# Fitting a helical minibinder to an archaeal B12 binding domain

A surface that mixes charged and nonpolar side chains poses a chemical problem: a binder must cover the greasy patches without stranding the charges beside them. Here that surface belongs to an archaeal B12 binding domain protein, and the binder is a 63-residue minibinder with two helices joined by a loop.

Target sequence: MTSVLLIYPYFNNPHNRSSFRFPPLGLGYIAASLRNAGYDVDILDCTFMKREEALKKAKLAGADVVGIYSIVTMRNDSILFARHLRDSCGLLIAGGPLPSCDPVSFVNDFDVVVKGEGEHAMLELLGAYESGNDLQSVQGIVYRKRDNDRAKFSQNHAY

Starting binder: MSKEERKLMYAYLIEESIIELINLEKDYREAKKNPDSSEEFIELLAEAIEDAKQLIVFLKRLL

Folding the sequences together gives this model.
């Protein structure tokens, strides 16, 4: 059974001005959708953790697939997690509003960017991953081919 | 989005990114003093600090 870790790399601190920060609804929907399809899914919410502890817990999870949420104010931590986990999982995915807007800047540290809402794209992507199939048919992703430095776009699920 | 709304959004993002840079720098200093912190963690923080500085420069250009 393929294991999936979804990371919300938000670290609460006393200087944060986002007093009404909520977990992203999309992470919960993606987790439910993947569990429904038979995947073993955990969410790592970093909000009340120290940074080094969260990194250790993420690596100790030993997940086959890691998805990391990002927005502008979480970009640095999302990439920090990616660099820490790059050699520890089989597939490293970026998602959220920032990777959707600027996928090219994420493909240096991630295997795949999932654009948009993500539930359908994640299911197709994980199906291709488990089957060893080419990612070219998966809609709504951006990935960098191993033998070619140019990013390759697939149409997102919104088409 | 109006020009005024866009300016406020970038100002907010810059302020929040500076706060995150300060937090990363604090964690870096603490990790350097902590014998239990790994060298990998210290290197990751150094890279994140550099990335954060570049992001702030980029956001300021969008104002």
């Amino acid at each position: 059974m393929t294991s999936v870790l979804l990371i919300y790399p938000y670290f609460n601190n006393p200087h944060n001005r986002s007093s009404f920060r909520f977990p992203p609804l999309g992470l919960g929907y993606i987790a439910a959708s993947l569990r429904n399809a038979g995947y073993d899914v955990d969410i790592l919410d970093c909000t009340f953790m120290k940074r080094e502890e969260a990194l250790k817990k993420a690596k100790l999870a030993g997940a086959d697939v890691v998805g990391i949420y990002s927005i502008v104010t979480m970009r640095n931590d999302s990439i920090l997690f990616a660099r820490h986990l790059r050699d520890s999982c089989g597939l490293l995915i970026a998602g959220g509003p920032l990777p959707s807007c600027d996928p090219v800047s994420f493909v240096n540290d991630f295997d795949v960017v999932v654009k948009g809402e993500g539930e359908h794209a994640m299911l197709e992507l994980l199906g291709a991953y488990e089957s060893g199939n080419d990612l070219q048919s998966v809609q709504g992703i951006v990935y960098r081919k191993r033998d070619n430095d140019r990013a390759k776009f697939s149409q997102n699920h919104a088409y | 989005m109006s020009k005024e709304e866009r300016k406020l959004m970038y100002a907010y993002l810059i302020e929040e990114s500076i706060i995150e840079l300060i937090n990363l720098e604090k964690d870096y200093r603490e990790a350097k003093k902590n014998p239990d912190s790994s060298e990998e963690f210290i290197e990751l923080l150094a890279e994140a600090i550099e990335d954060a500085k570049q992001l702030i420069v980029f956001l300021k250009r969008l104002l």

All structures and outcomes here are model predictions, and none comes from an experiment. Each candidate carries mutations in the binder and is compared with the incumbent, the best design so far.

## The binder residues around target R51

The first candidate is F41Q/A52T. Binder F41 rests on target R51, E52 and L55, while binder A52 grazes target N76. With both mutations in place, predicted binding is far weaker than for the starting design. No reliable pose emerges. Trading a broad ring for a polar amide is a plausible cause, though A52T may contribute.

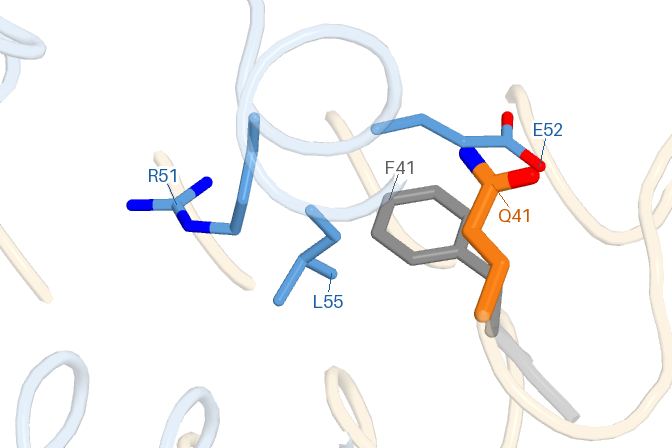
F41Q overlaid on the incumbent's pose by target R51, E52 and L55, with the old side chain gray, the new one orange and target residues blue. These views use one predicted model apiece and draw its polar contacts as dashes; the text counts only contacts that most of the models share.

N23M replaces an asparagine that only brushes target N13 and R51. Calculations indicate that it is roughly neutral toward complex formation. M23 lies against target N13, and binder I19 reaches target N16, but the added contact brings no clear advantage.

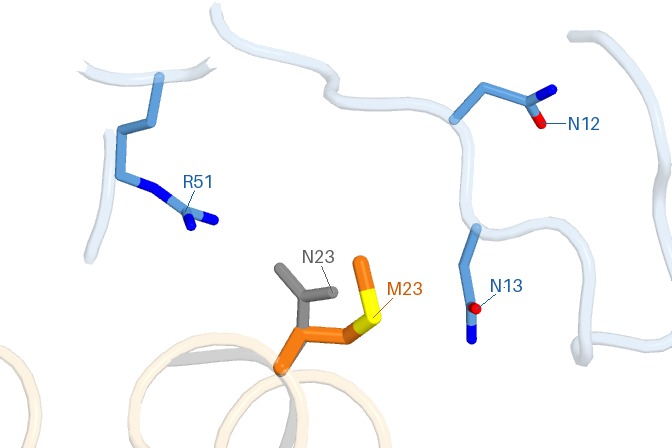
N23M with target N12, N13 and R51.

In E15Q/F41L/E47D/A48L, the F41 ring is again replaced. Binder E15 has no steady partner, E47 forms a salt bridge with target R83, and A48 lightly touches target N76 and L80. If the binder undergoes these mutations, the complex is expected to form much less readily. The model cannot place it confidently. Lost aromatic surface, a shortened acid or crowding at position 48 could each be responsible.

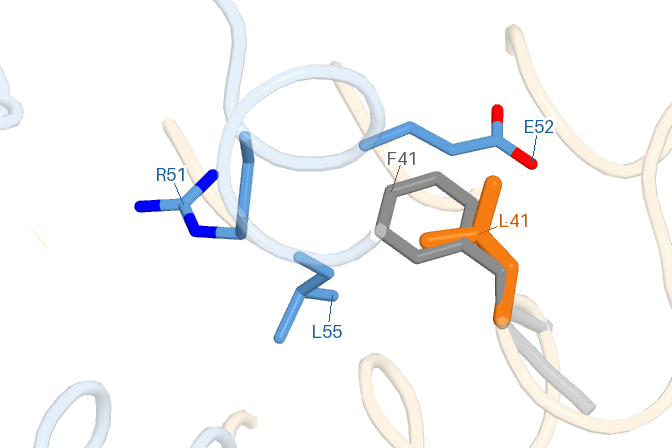
F41L overlaid on the incumbent's pose by target R51, E52 and L55.

## Along the two helices

L55Y puts an aromatic ring where binder L55 leans on target R75. Predicted binding is about the same as for the incumbent, so the leucine stays. Y55 still meets R75. Binder E20 and L24 gain contact with target N76, and binder N23 with target N13, but binder L59 leaves target V72. These shifts may offset one another.

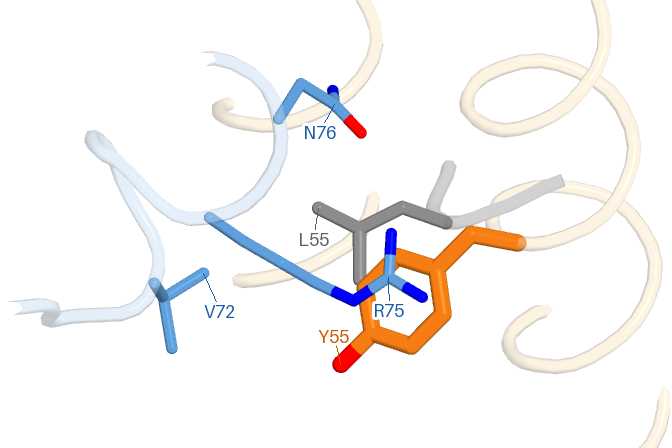
L55Y with target V72, R75 and N76.

D27N/L45P alters binder D27, which forms a salt bridge with target R51, and L45, which skims target R51 and L80. By calculation, the pair strongly disfavors complex formation, leaving no dependable pose. Both changes are suspect: asparagine removes a complementary charge, and proline inside a helix interrupts backbone hydrogen bonding.

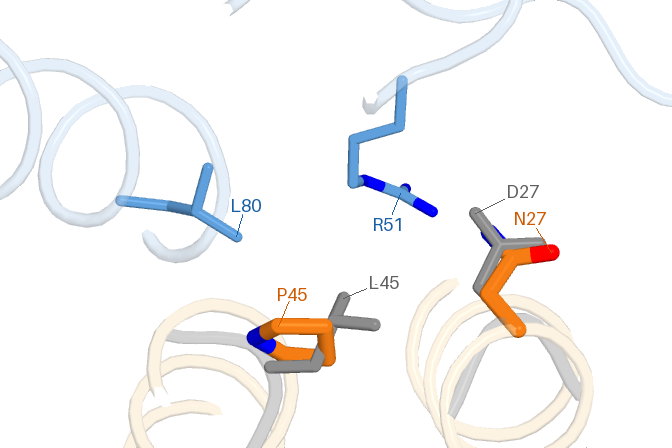
D27N/L45P overlaid on the incumbent's pose by target R51 and L80.

E4A trims a glutamate near the binder's N terminus that makes no lasting target contact. The complex is predicted to form about as readily as before. Alanine makes no steady contact either, as expected away from the interface.

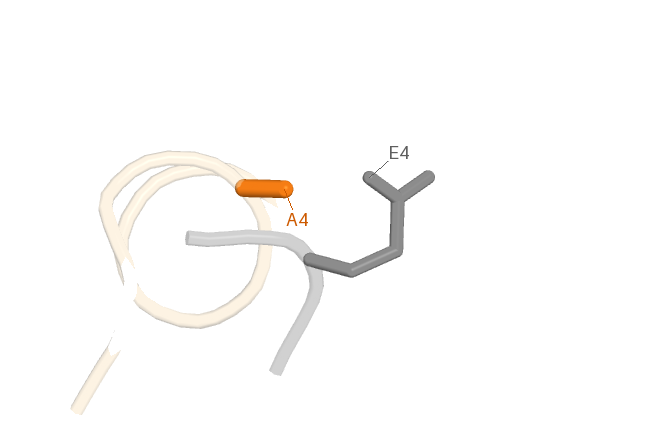
E4A, with no target residue close enough to be drawn.

E15L/D27F/L44K/L59M spans both helices. Binder E15 has no regular partner, D27 pairs with target R51, L44 nestles against target L80, R83 and H84, and L59 touches target V72. Predicted binding is far weaker, and no convincing pose is found. A lysine beside R83 and the loss of the acid facing R51 are likely liabilities, although their effects cannot be separated.

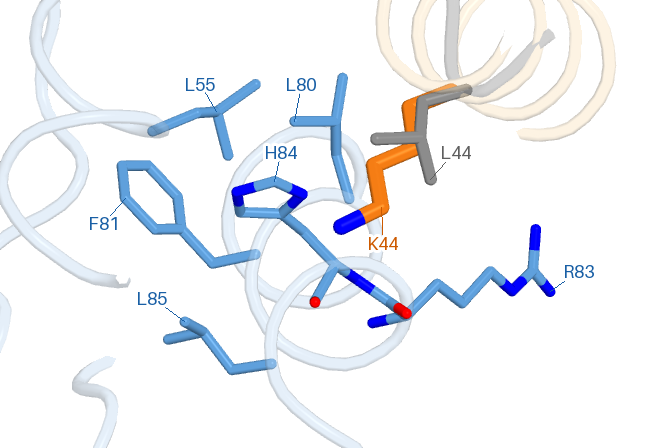
L44K overlaid on the incumbent's pose among target L55, L80, F81, R83, H84 and L85.

E16M changes a single binder residue, the glutamate lying against target T73. Calculations indicate that it strongly disfavors complex formation, and the binder's placement becomes uncertain. That one contact does not explain so large an effect. Perhaps the acid suits the polar surroundings, which include target R17 and R21.

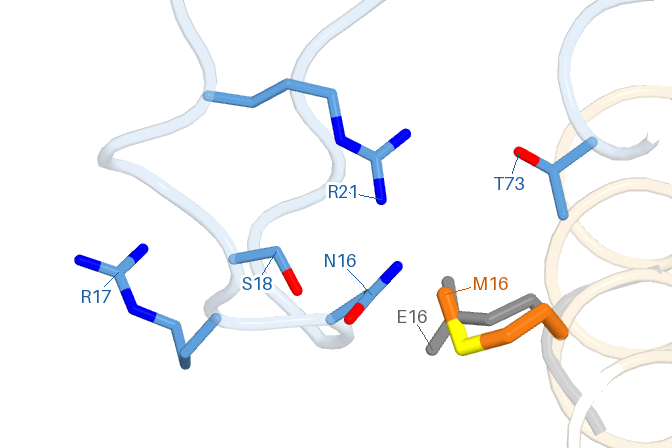
E16M with target N16, R17, S18, R21 and T73.

## The target face from V72 to L80

L13M/K26Q/A48V/L62K changes binder L13, which sits on target V72, and A48, which just reaches target N76 and L80. Binder K26 and L62 have no stable target contacts. The complex is expected to form more readily, and this candidate becomes the incumbent.

M13 keeps the V72 contact, while V48 now packs against N76 and L80. Elsewhere, binder N23 and L24 settle against target N13 and N76 respectively, and binder S38 adds a hydrogen bond to target E52. Binder E40 loses its bond to target H84, and L59 leaves V72. Better filling of space by valine is an attractive explanation, but it is not tested alone.

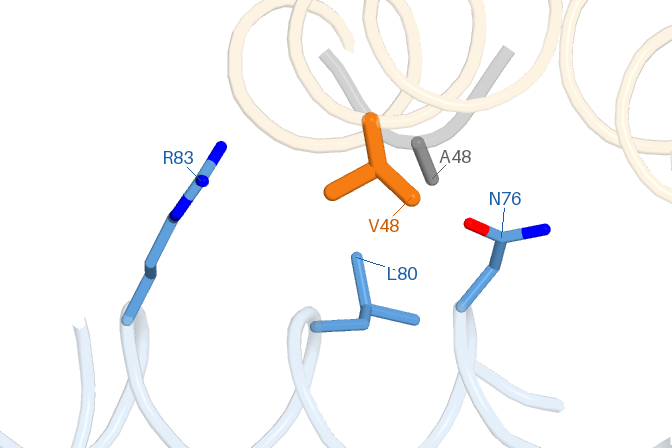
A48V with target N76, L80 and R83.

D27I substitutes a hydrocarbon for the binder acid paired with target R51. Predicted binding is weaker than for the incumbent. I27 touches the arginine but cannot balance its charge. Binder N23 also loses its hydrogen bond to R51 and its contact with target N13, and binder I19 leaves target H15. This single mutation suggests that the charge pair matters and helps position its neighbors.

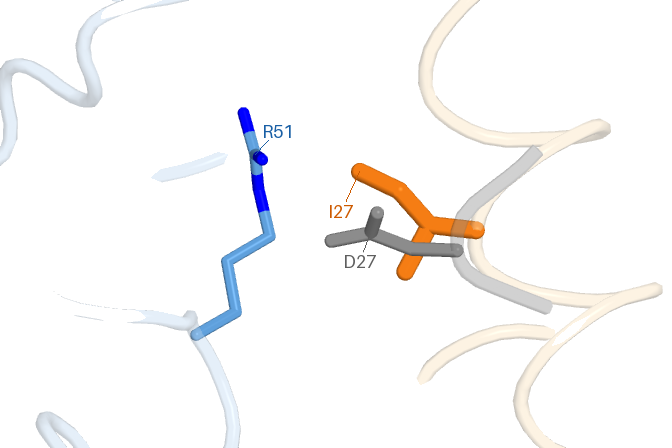
D27I with target R51.

F41V/V48I shrinks the binder side chain covering target R51, E52 and L55 and enlarges the one on target N76 and L80. The calculations have it strongly disfavoring the complex. V41 no longer reaches R51, and the hydrogen bond from binder S38 to E52 is lost, as is the contact of binder E47 with target R83. I48 adds target I79, and binder E20 gains a salt bridge to R51, yet these gains apparently cannot compensate. The missing ring is a likely cause, though not an isolated one.

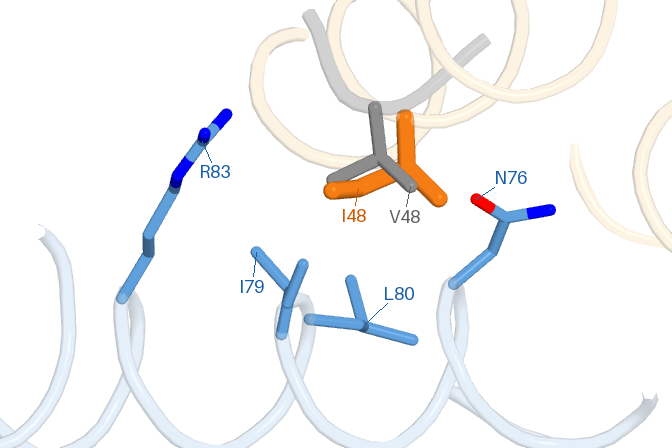
V48I with target N76, I79, L80 and R83.

In E20A/L24I, the outgoing binder glutamate touches target T73 and hydrogen-bonds to N76, but sits near the like charge of target D77. Binder L24 contacts target R51 and N76. With these mutations the complex is predicted to form more readily, and both are carried forward.

A20 only grazes T73 and N76, and I24 retains R51. Binder D27 packs more closely on R51, while M13 slips off target V72. Relief of repulsion from D77 may outweigh the lost hydrogen bond, although L24I could share the credit.

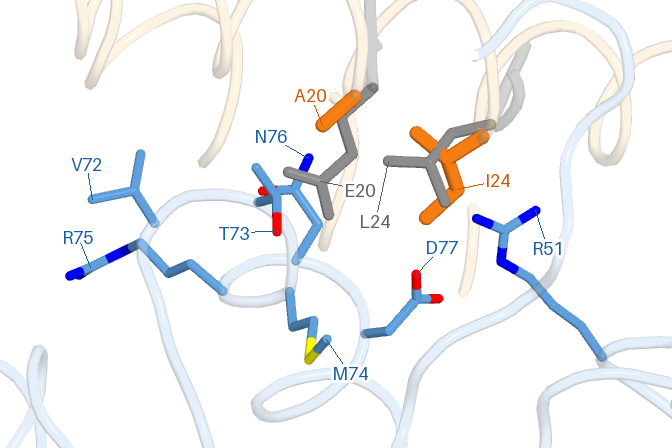
E20A/L24I with target R51, V72, T73, M74, R75, N76 and D77.

## Target R75 and the binder loop

L55Y returns on the current incumbent, where binder L55 still rests on target R75. Predicted binding is stronger, and the tyrosine is kept. Y55 lies against R75, binder D51 gains a salt bridge to that arginine, and binder M13 and V48 engage target V72 and I79 respectively. Aromatic rings often pair well with arginine, but the same mutation is neutral in the starting design. Its value therefore seems to depend on how the rest of the binder is seated.

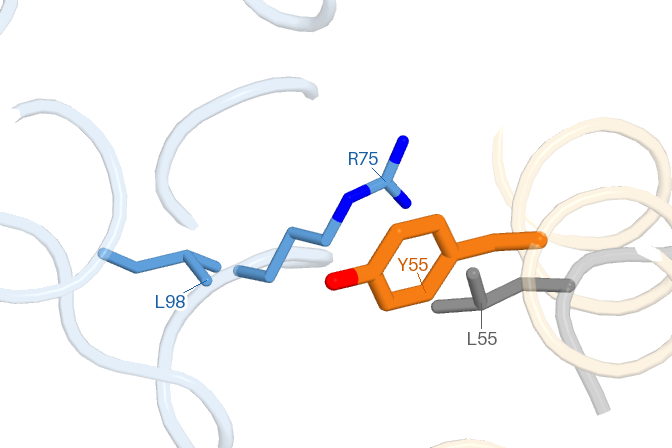
L55Y with target R75 and L98.

S37Y/Y55W enlarges binder S37, a loop residue hydrogen-bonded to target E52, and the ring on target R75. Calculations indicate a roughly neutral effect, so the incumbent stands. W55 keeps the R75 contact. Y37 packs against E52 in place of the hydrogen bond, and binder S38 loses its backbone bond to E52. Extra surface may simply be making up for lost polar contacts.

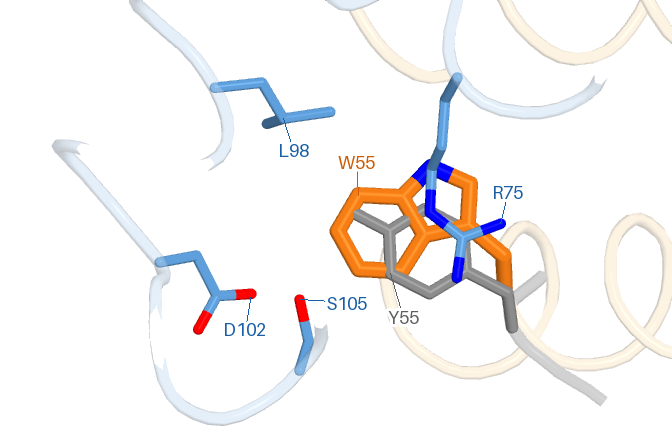
Y55W with target R75, L98, D102 and S105.

E16Q/Y55L removes the charge from the binder residue on target T73 and restores leucine against target R75. The complex is expected to form less readily. Both residues keep their partners, but the contacts that arrived with tyrosine, to target V72 and I79 and from binder D51 to R75, disappear. The reversal may account for the decline, leaving the effect of E16Q unresolved.

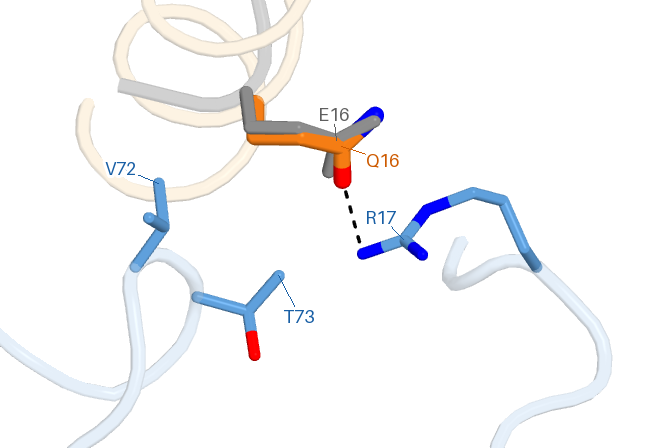
E16Q with target R17, V72 and T73.

## The patches around target L55 and L80

F41Y adds a hydroxyl to the binder ring spanning target R51, E52 and L55. Predicted binding is about the same, and phenylalanine stays. Y41 covers the same residues, suggesting that the ring does the work and the hydroxyl adds little.

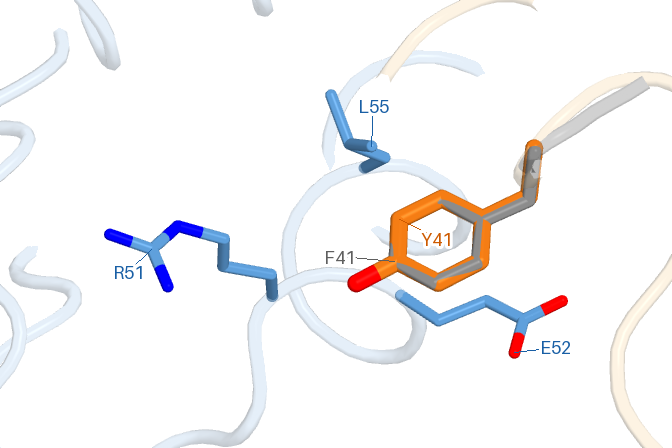
F41Y with target R51, E52 and L55.

N23Y/F41D/L44D/Y55E replaces binder N23, now hydrogen-bonded to target R51, and puts acids at the binder positions resting on target L55, L80 and R75. Calculations indicate that this strongly disfavors complex formation, and no credible pose results. Despite the nearby arginines, acids are probably poor substitutes for nonpolar packing because they are costly to strip of water. No single mutation can be blamed.

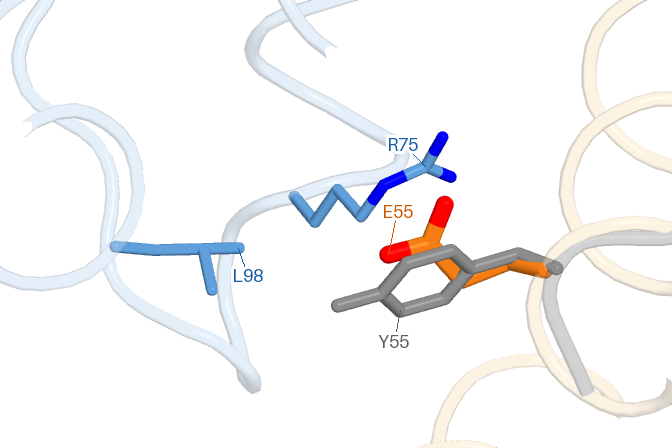
Y55E overlaid on the incumbent's pose by target R75 and L98.

Y12V/S37K/L44M/E47Q changes binder Y12 on target V72, S37 on target E52, L44 on target L80, R83 and H84, and E47, which now only skirts R83. The complex is predicted to form less readily. K37 gains a salt bridge to E52, and Q47 stays marginal, but V12 loses steady contact and M44 misses R83. Binder F41 and V48 also lose target R51 and I79 respectively, and the backbone bond from binder S38 to E52 goes. The new charge pair seems too little to offset the looser fit.

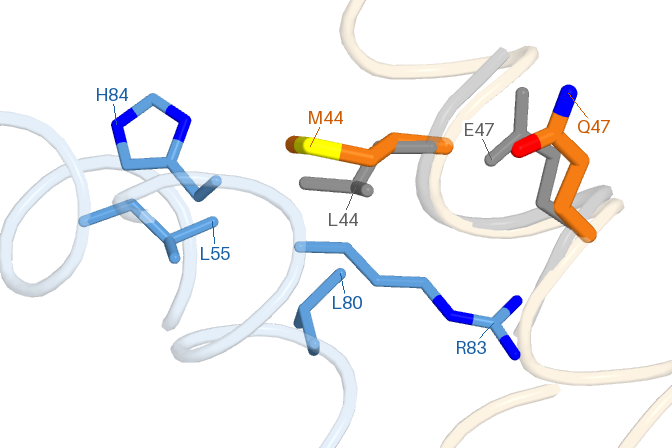
L44M/E47Q with target L55, L80, R83 and H84.

## What this target wants from a binder

The best design carries L13M/E20A/L24I/K26Q/A48V/L55Y/L62K. Its interface is modelled with confidence, and its predicted binding is far stronger than that of the starting design.

Final binder: MSKEERKLMYAYMIEESIIALINIEQDYREAKKNPDSSEEFIELLAEVIEDAKQYIVFLKRKL

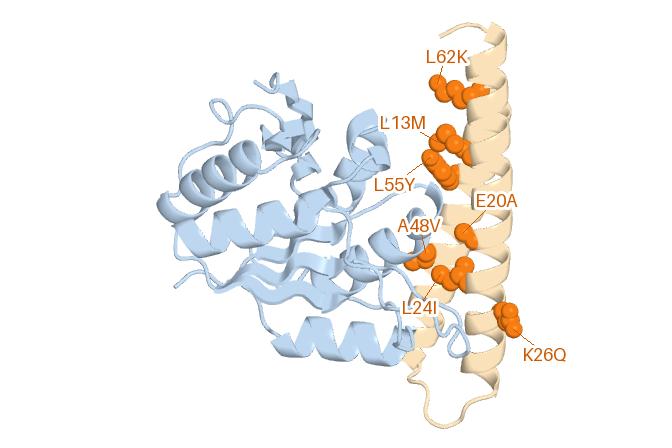
The final complex, with the target pale blue, the binder pale orange and side chains that differ from the start as orange spheres.

The predictions favor nonpolar packing bordered by matched charges. Binder position 41 appears to need an aromatic ring, phenylalanine or tyrosine, over target R51, E52 and L55. Binder L44, L45 and V48 cover the patch around target L80, while Y12 and M13 cover target V72. Once the surrounding mutations are present, tyrosine is preferred to leucine at binder position 55, against target R75.

Among polar contacts, the predictions favor an acid at binder position 27 for target R51, which binder N23 and I24 also engage. Glutamate is the safest choice at binder position 16. The best design also keeps binder D51 between target R75 and R83, despite nearby target D109, and hydrogen bonds from loop residues S37 and S38 to target E52.

The predictions argue against a hydrophobic replacement for binder E16 or D27. With less certainty, because the evidence comes from combined mutations, they also discourage nonaromatic residues at 41, charges at 44, proline within a helix and an acid at 20 beside target D77.